Nanobody edits against a CoA-binding domain-containing protein

The surface that this nanobody covers on its target, a CoA-binding domain-containing protein, is built from helices and their neighbouring loops. Leucine, valine, alanine and threonine form a mostly nonpolar helical patch near the C-terminus, and the site also takes in a tyrosine, a lysine, a glutamine and acidic side chains.

The target sequence, which may be one domain of the protein, is: MSNKKTLVLGASTKPERYAFKAVTMLVEKGHSVIAIGQNTGEVAGINIRTKNIPLASIHTVTLYLNPTRQRDYYNYILETKPKRVIFNPGTENPEFYQLLKANGIKVEEACTLVLLATNQY

The starting nanobody (VHH) is: EVQLVESGGGLVQPGGSLTLSCAASGSTSSIYMMAWYRQAPGKKRELVAGINIRGSTNYMDSVKGRFTISRDNAKNSVYLQMNSLRAEDTAVYYCAAYALTEFGVAEYWGQGTLVTVSS

Computed backbone of the complex, before any changes:
Amino acid sequence: MSNKKTLVLGASTKPERYAFKAVTMLVEKGHSVIAIGQNTGEVAGINIRTKNIPLASIHTVTLYLNPTRQRDYYNYILETKPKRVIFNPGTENPEFYQLLKANGIKVEEACTLVLLATNQY
Amino acid sequence: EVQLVESGGGLVQPGGSLTLSCAASGSTSSIYMMAWYRQAPGKKRELVAGINIRGSTNYMDSVKGRFTISRDNAKNSVYLQMNSLRAEDTAVYYCAAYALTEFGVAEYWGQGTLVTVSS
């Protein structure tokens, strides 16, 4: 199973949140994880950052942010140059899809947890 | 709770066709994806085909072009059309459903339906 270094945007320390479960399962499946969210903390050994840091070699960005909140991250994600961005249920954003596709970044509307559970990540 | 009932299995000659059906009942509104898995004796269960609520499909390589997964949202059912069947397709076929709940992703499984491809 290959490591797909993943940036989780909208990470949470609350166990009931899908983003918490996503960080946990990504680590469990052997992926390197960078997590950015509103509050600092730790999930599955991953420190949640509250500031956008320059990143290299990110394969996948997975979004747990609504479209309004995504606007603050457009340039950050484009500059990170991932191979794909996953839009989890409730995060779909056609405006952003056009920007991503224009920059050669794959858009994937999918549930990250289901991709991981079915070995389709 | 979700219950899954498979049907359509049976004995078929090589080159023949079968259609498997899986009906979901219970708390089906949260189902995000349904899939067919199969397990031959002495082998690991493997994903054959999946279809999500947006209609996106995936297939294992050995069945591409021969098998087609489809769904009927009104009936909460998925179908696997199996054409050009081969002996290596012999297995118990299982329907699976993946539901998005407040507690994460829940997995549900059917009891299985046997497909035998033999002369």

Numbering runs sequentially along each chain and follows no antibody scheme. All structures and outcomes here are computed rather than measured, with each effect judged by comparing predicted interfaces. Edits are always in the binder, and each mutant is compared with the parent sequence, meaning the best design up to that point.

The first mutant carries M33I in CDR1 and Y98L in CDR3. M33 rests against target V114 and T118, and Y98 also meets T118. Predicted affinity falls sharply, so the starting design remains the parent sequence. The mutant cannot be placed reliably on the target. Both replacements are hydrophobic, which suggests that nonpolar character alone is not enough on this patch.

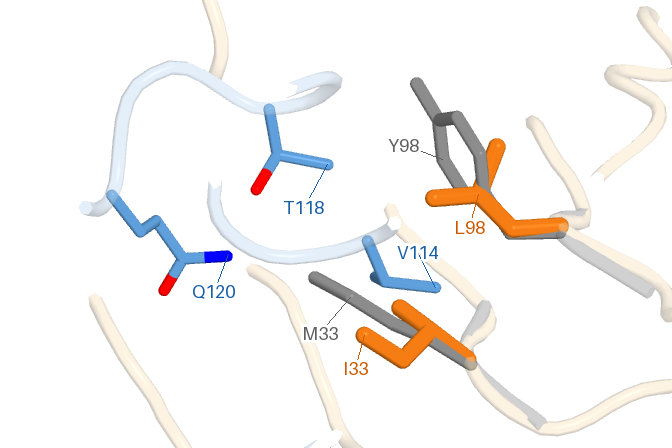
M33I and Y98L laid onto the parent pose near target V114, T118 and Q120, with old side chains gray, new ones orange and target residues blue. Here and below, any dashes link polar atoms that lie close in one sampled model; the text goes by what most predictions agree on, which may be fewer bonds.

Y32F in CDR1 comes with N58S in CDR2. Y32 hydrogen-bonds to the backbone of target C111 and lies against C111 and V114, while N58 hydrogen-bonds to target Q120. This mutant is predicted to bind much more weakly and is dropped. Its pose is uncertain, and removing the hydroxyl cannot be judged apart from replacing the amide.

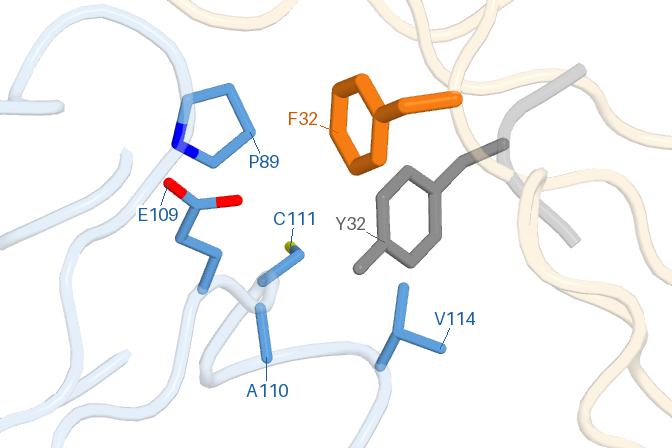
Y32F beside target P89, C111 and V114.

The next mutant combines R54N, N58D, Y98D and F103I. R54 in CDR2 forms a salt bridge with target E109, N58 and Y98 meet target Q120 and T118, and F103 grazes target K21. The set is expected to hurt badly and is not kept. No dependable pose emerges, but losing a positive charge and adding two carboxylates may suit a partly acidic, partly nonpolar site poorly.

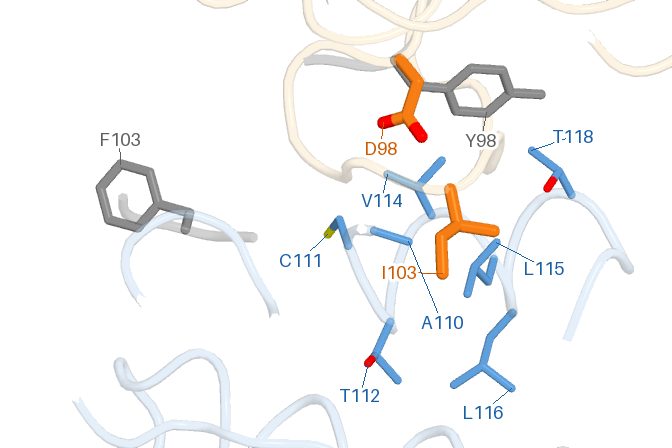
F103I and Y98D laid onto the parent pose, with target C111, V114 and T118.

Y32F is now paired with T101I. Y32 bonds to the target C111 backbone, and T101 uses its own backbone to hydrogen-bond to target Y18. A large fall in predicted affinity leaves the parent sequence unchanged. The new contacts are unresolved. Suspicion falls on Y32F, shared with an earlier mutant, although neither tests it alone.

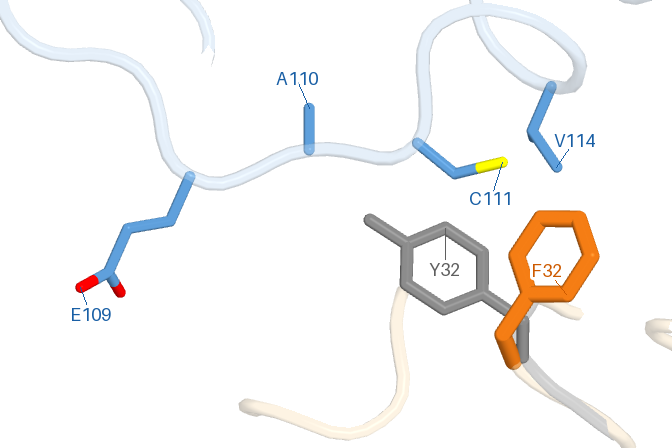
Y32F overlaid on the parent pose near target E109, A110, C111 and V114.

Y32E, M33L, N58W and L100V span all three CDRs. Y32 and M33 share target V114, N58 bonds to target Q120, and L100 nestles against target Y18, P89 and C111. The mutant is predicted to bind more weakly and is set aside. With no trustworthy pose, an unfavourable charge beside nonpolar target V114 is only one possible cause.

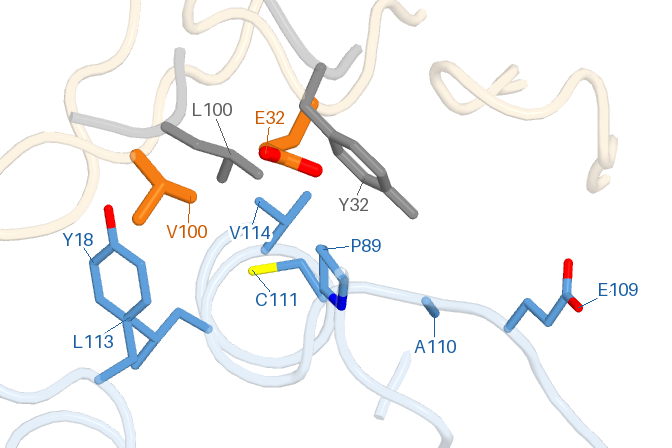
Y32E and L100V among target Y18, P89, C111 and V114.

T101M and E107F both lie in CDR3, where the T101 backbone bonds to target Y18 and E107 only brushes target A117. Predicted affinity drops steeply, and the pair is discarded. The binding geometry is unsettled, so the contacts do not explain the loss or show which edit is responsible.

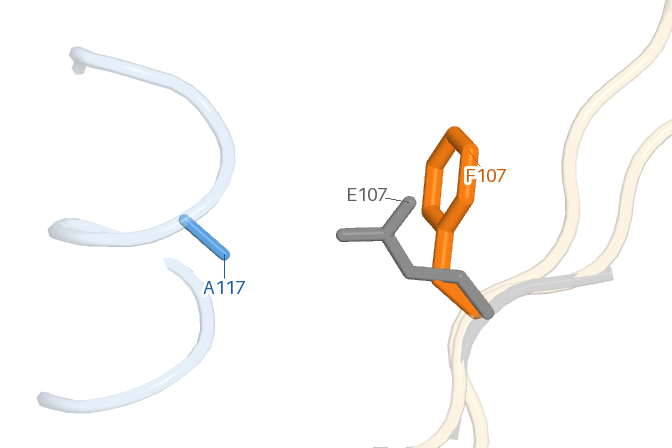
E107F laid onto the parent pose beside target A117.

M33S and N58H replace the methionine lying on target V114 and T118 and the asparagine bonded to target Q120. Together they are expected to hurt, and neither is retained. The mutant has no clear placement, though serine would plausibly cover less of the nonpolar patch than methionine does.

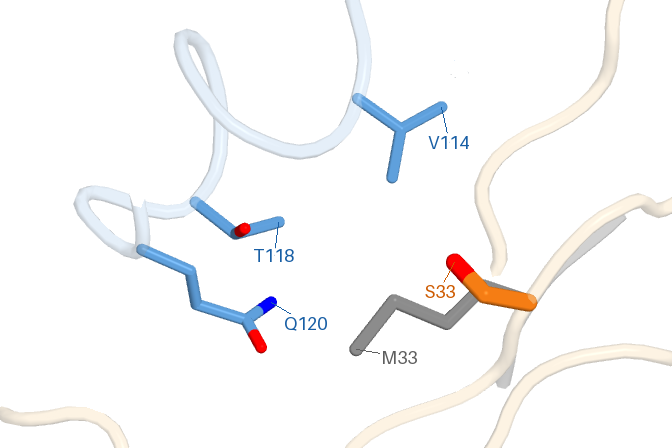
M33S with target V114, T118 and Q120.

G104I and V105L alter neighbours in CDR3. The G104 backbone hydrogen-bonds to target Y18, and V105 sits against target L113 and V114. Much weaker binding is predicted, so the parent sequence stands. New contacts cannot be assigned. Glycine allows backbone angles that isoleucine resists, and leucine may be too long for the space that valine fills.

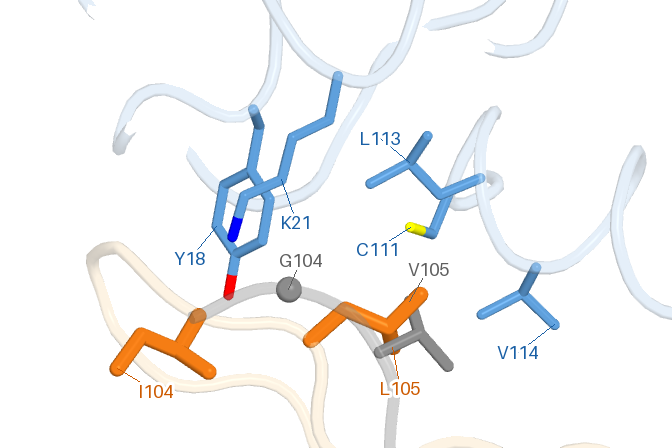
V105L and G104I near target Y18, L113 and V114.

E102Y and F103W put large aromatic rings at CDR3 positions that only skim target E16 and K21, respectively. Predicted affinity falls, and the edits are left behind. The pose is too uncertain to supply a reason, but residues with little target contact may still influence the shape of the loop.

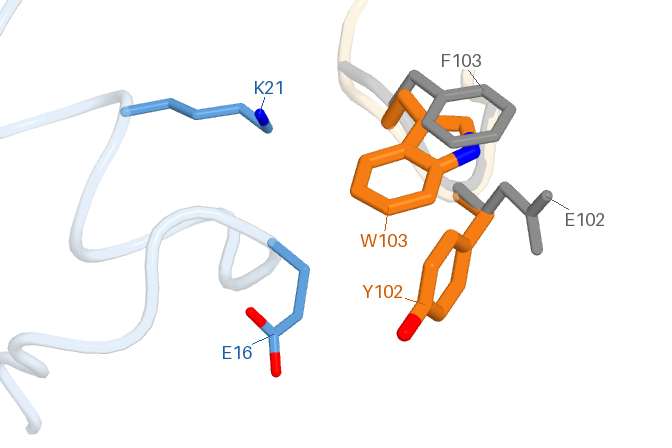
F103W and E102Y beside target E16 and K21.

Another mutant joins N58Q, Y98K, F103Q and G104M. In the parent sequence, N58 and G104 bond to target Q120 and Y18, Y98 leans on target T118, and F103 lightly touches target K21. It is predicted to bind far more weakly and goes no further. No reliable complex is modelled. A lysine charge by the helical patch or the loss of glycine's flexibility could contribute.

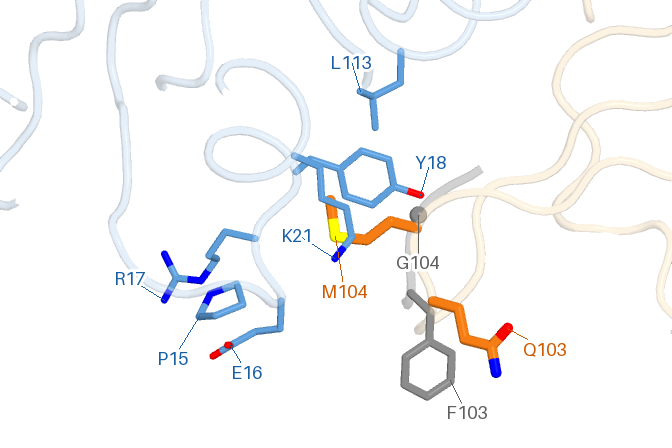
G104M and F103Q overlaid on the parent pose near target E16, Y18 and K21.

M33G, R54D, L100I and E107D come next. M33 covers target V114 and T118, R54 pairs with target E109, L100 meets target Y18, P89 and C111, and E107 just reaches target A117. The combination is expected to hurt and is not adopted. Its contacts are unknown, but aspartate at 54 could repel target E109, and glycine at 33 leaves no side chain to pack.

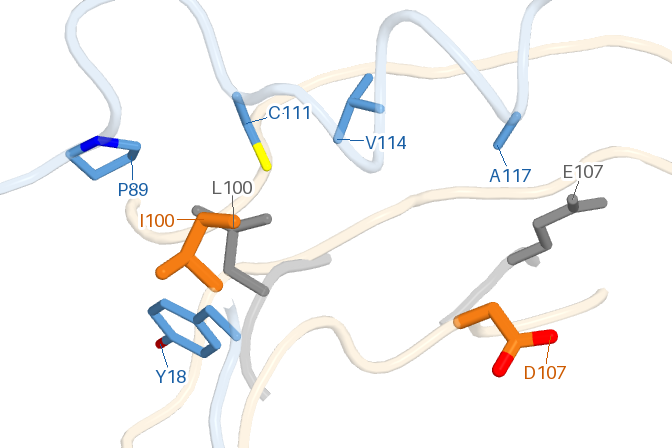
L100I and E107D with target Y18, P89, C111 and A117.

Y32W and V105W enlarge two residues that share target V114, with Y32 also touching target C111 and V105 touching target L113. Predicted affinity falls a long way, and the parent sequence stays. Crowding against the helix is a reasonable guess, although there is no firm pose to confirm it.

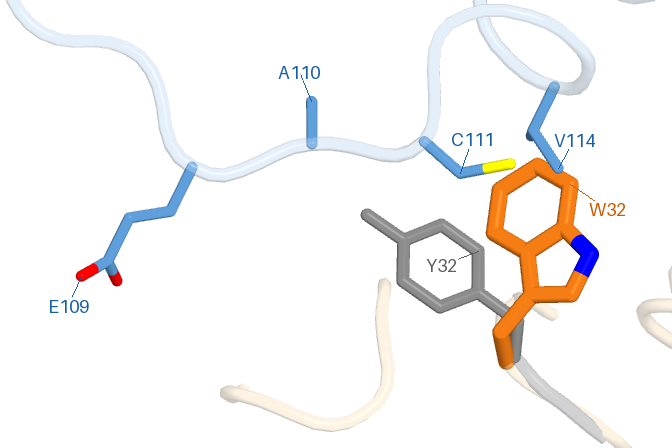
Y32W laid onto the parent pose by target E109, A110, C111 and V114.

V105W appears again, this time with R54P. The old valine contacts target L113 and V114, and the old arginine bridges to target E109. This pair is expected to hurt greatly and is also dropped. The placement is doubtful. Tryptophan may be too bulky at 105 in both mutants, while proline could separately distort CDR2.

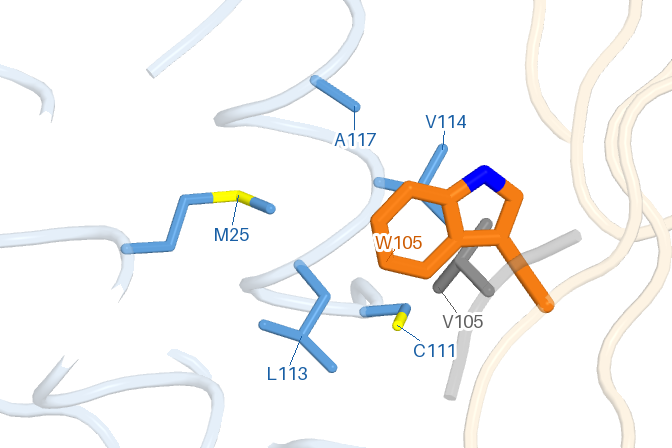
V105W near target M25, L113, V114 and A117.

Y32I, G104W, V105L and E107W are all hydrophobic replacements. Y32 and G104 hydrogen-bond to target C111 and Y18, V105 lies on target L113 and V114, and E107 grazes target A117. The mutant is predicted to bind much more weakly and is not carried forward. It settles into no convincing pose, perhaps because CDR3 cannot accommodate the added bulk at 104 and 105.

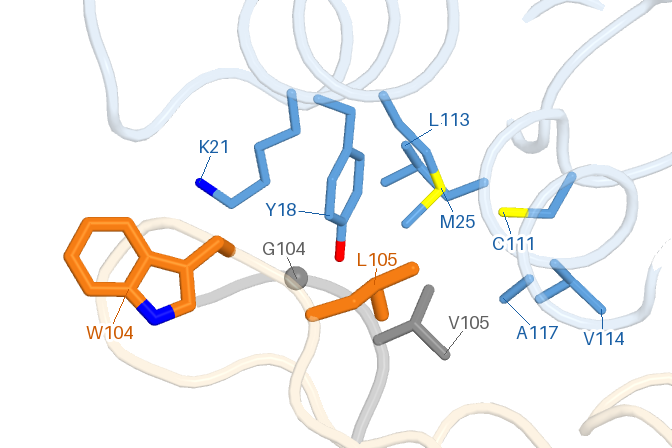
V105L and G104W among target Y18, K21, L113 and V114.

R54G, N58Q, L100I and G104N change the CDR2 residues that meet target E109 and Q120 and two CDR3 residues that meet target Y18. Predicted affinity is far lower, so the parent sequence holds. The contacts cannot be read. Every mutant that replaces G104 fares badly, which hints at a need for glycine, though other edits always accompany the change.

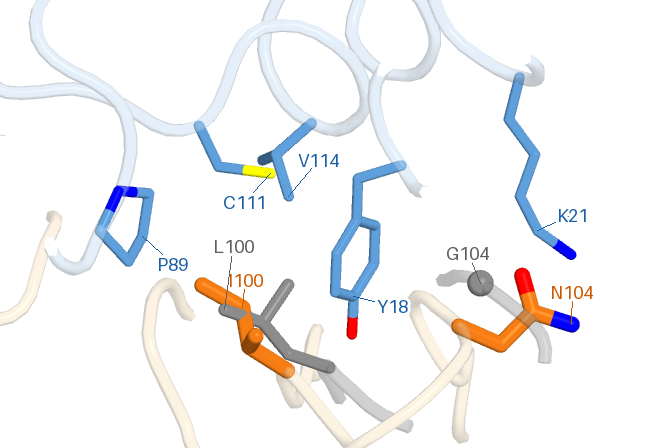
L100I and G104N near target Y18, K21, P89 and C111.

Y98S and E102S shorten a tyrosine resting on target T118 and a glutamate in marginal contact with target E16. The pair is expected to hurt considerably and is discarded. Although the pose is undetermined, serine at 98 may be too small and polar to cover the helix.

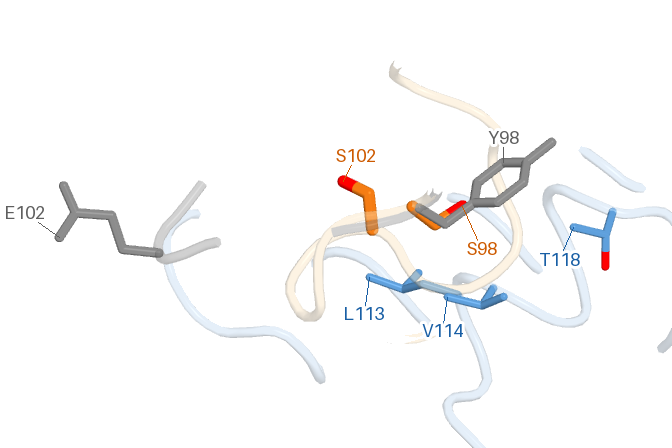
E102S and Y98S overlaid on the parent pose, with target L113, V114 and T118.

Y32Q and N58T replace the side chains that hydrogen-bond to the target C111 backbone and to target Q120. This mutant is predicted to bind more tightly and becomes the parent sequence, carrying both edits forward.

Neither hydrogen bond survives: Q32 rests on target V114, and T58 scarcely reaches target Q120. CDR3 also shifts its contacts. L100 gains target L113 and loses P89, V105 gains target A117, and the E102 backbone bonds to target K21, while the backbone bonds from T101 and G104 to target Y18 disappear. The benefit may come from seating CDR3 more fully on the nonpolar helix, but it cannot be credited to either edit alone.

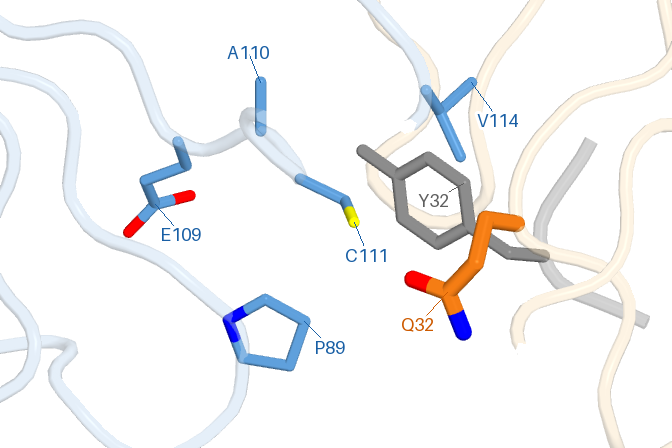
Y32Q beside target P89, C111 and V114.

Q32H, R54Y, Y98I and E107F are made on this new parent sequence. Here Q32 touches target V114, R54 forms a salt bridge with target E92 and lies against E109, Y98 covers target V114 and T118, and E107 has no consistent target contact. Predicted affinity rises sharply, and all four edits are kept.

H32 now sits against target P89. Y54 hydrogen-bonds to target E92 and lies along E92, E109 and A110. I98 keeps the contacts with target V114 and T118, and F107 adds packing against target A117 and T118. Elsewhere, framework L47 and T58 close against target Q120, and the T101 backbone regains its bond to target Y18. Broader nonpolar coverage of the helix is a likely reason, together with a tyrosine that offers both a flat ring and a hydroxyl partner for glutamate. No single edit is isolated, and the poor result of E107F alongside T101M suggests that context matters.

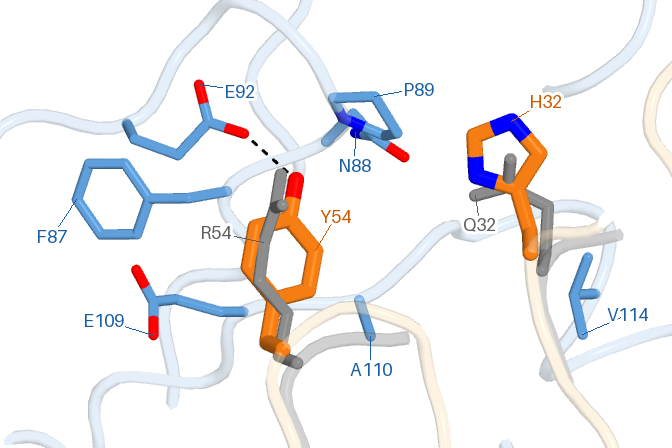
R54Y and Q32H with target P89, E92, E109, A110 and V114.

This last mutant is the best design overall, with a confidently modelled interface, and it is predicted to bind far more tightly than the start. It differs from the start by Y32H, R54Y, N58T, Y98I and E107F.

Its sequence is: EVQLVESGGGLVQPGGSLTLSCAASGSTSSIHMMAWYRQAPGKKRELVAGINIYGSTTYMDSVKGRFTISRDNAKNSVYLQMNSLRAEDTAVYYCAAIALTEFGVAFYWGQGTLVTVSS

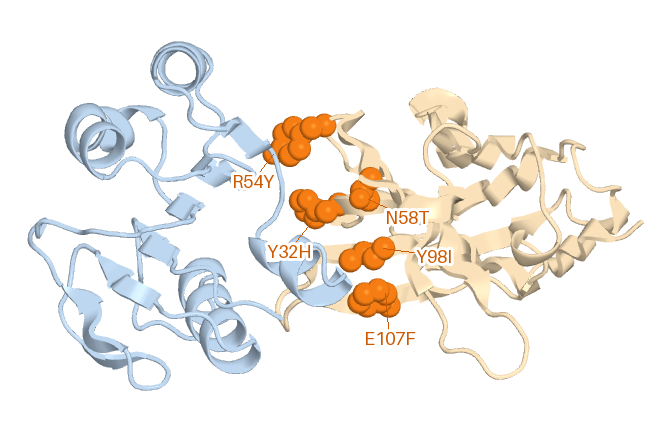
The whole final complex, with the target pale blue, the binder pale orange and side chains that differ from the start as orange spheres.

The predictions favor a binder that covers target L113, V114, A117 and T118 with well-fitted hydrophobic side chains. CDR3 supplies most of them, with aliphatic residues at I98, L100 and V105 and an aromatic ring at F107, supported by M33 in CDR1. Around this core, H32 meets target P89, and M33, L47 and T58 meet target Q120. The polar contacts come from an uncharged Y54 at target E92, N52 at the target E109 backbone, and the backbones of T101 and E102 at target Y18 and K21. The starting salt bridge and the starting hydrogen bonds from positions 32 and 58 appear dispensable.

Because edits always come in groups, the warnings are tentative. The predictions disfavor mutants that replace G104 or M33, enlarge V105, put a small or acidic residue at 54, or put a charged or small polar residue at 98. Even conservative swaps such as L100I, L100V and Y98L occur only in mutants with lower predicted affinity, so side-chain shape probably matters here along with hydrophobicity.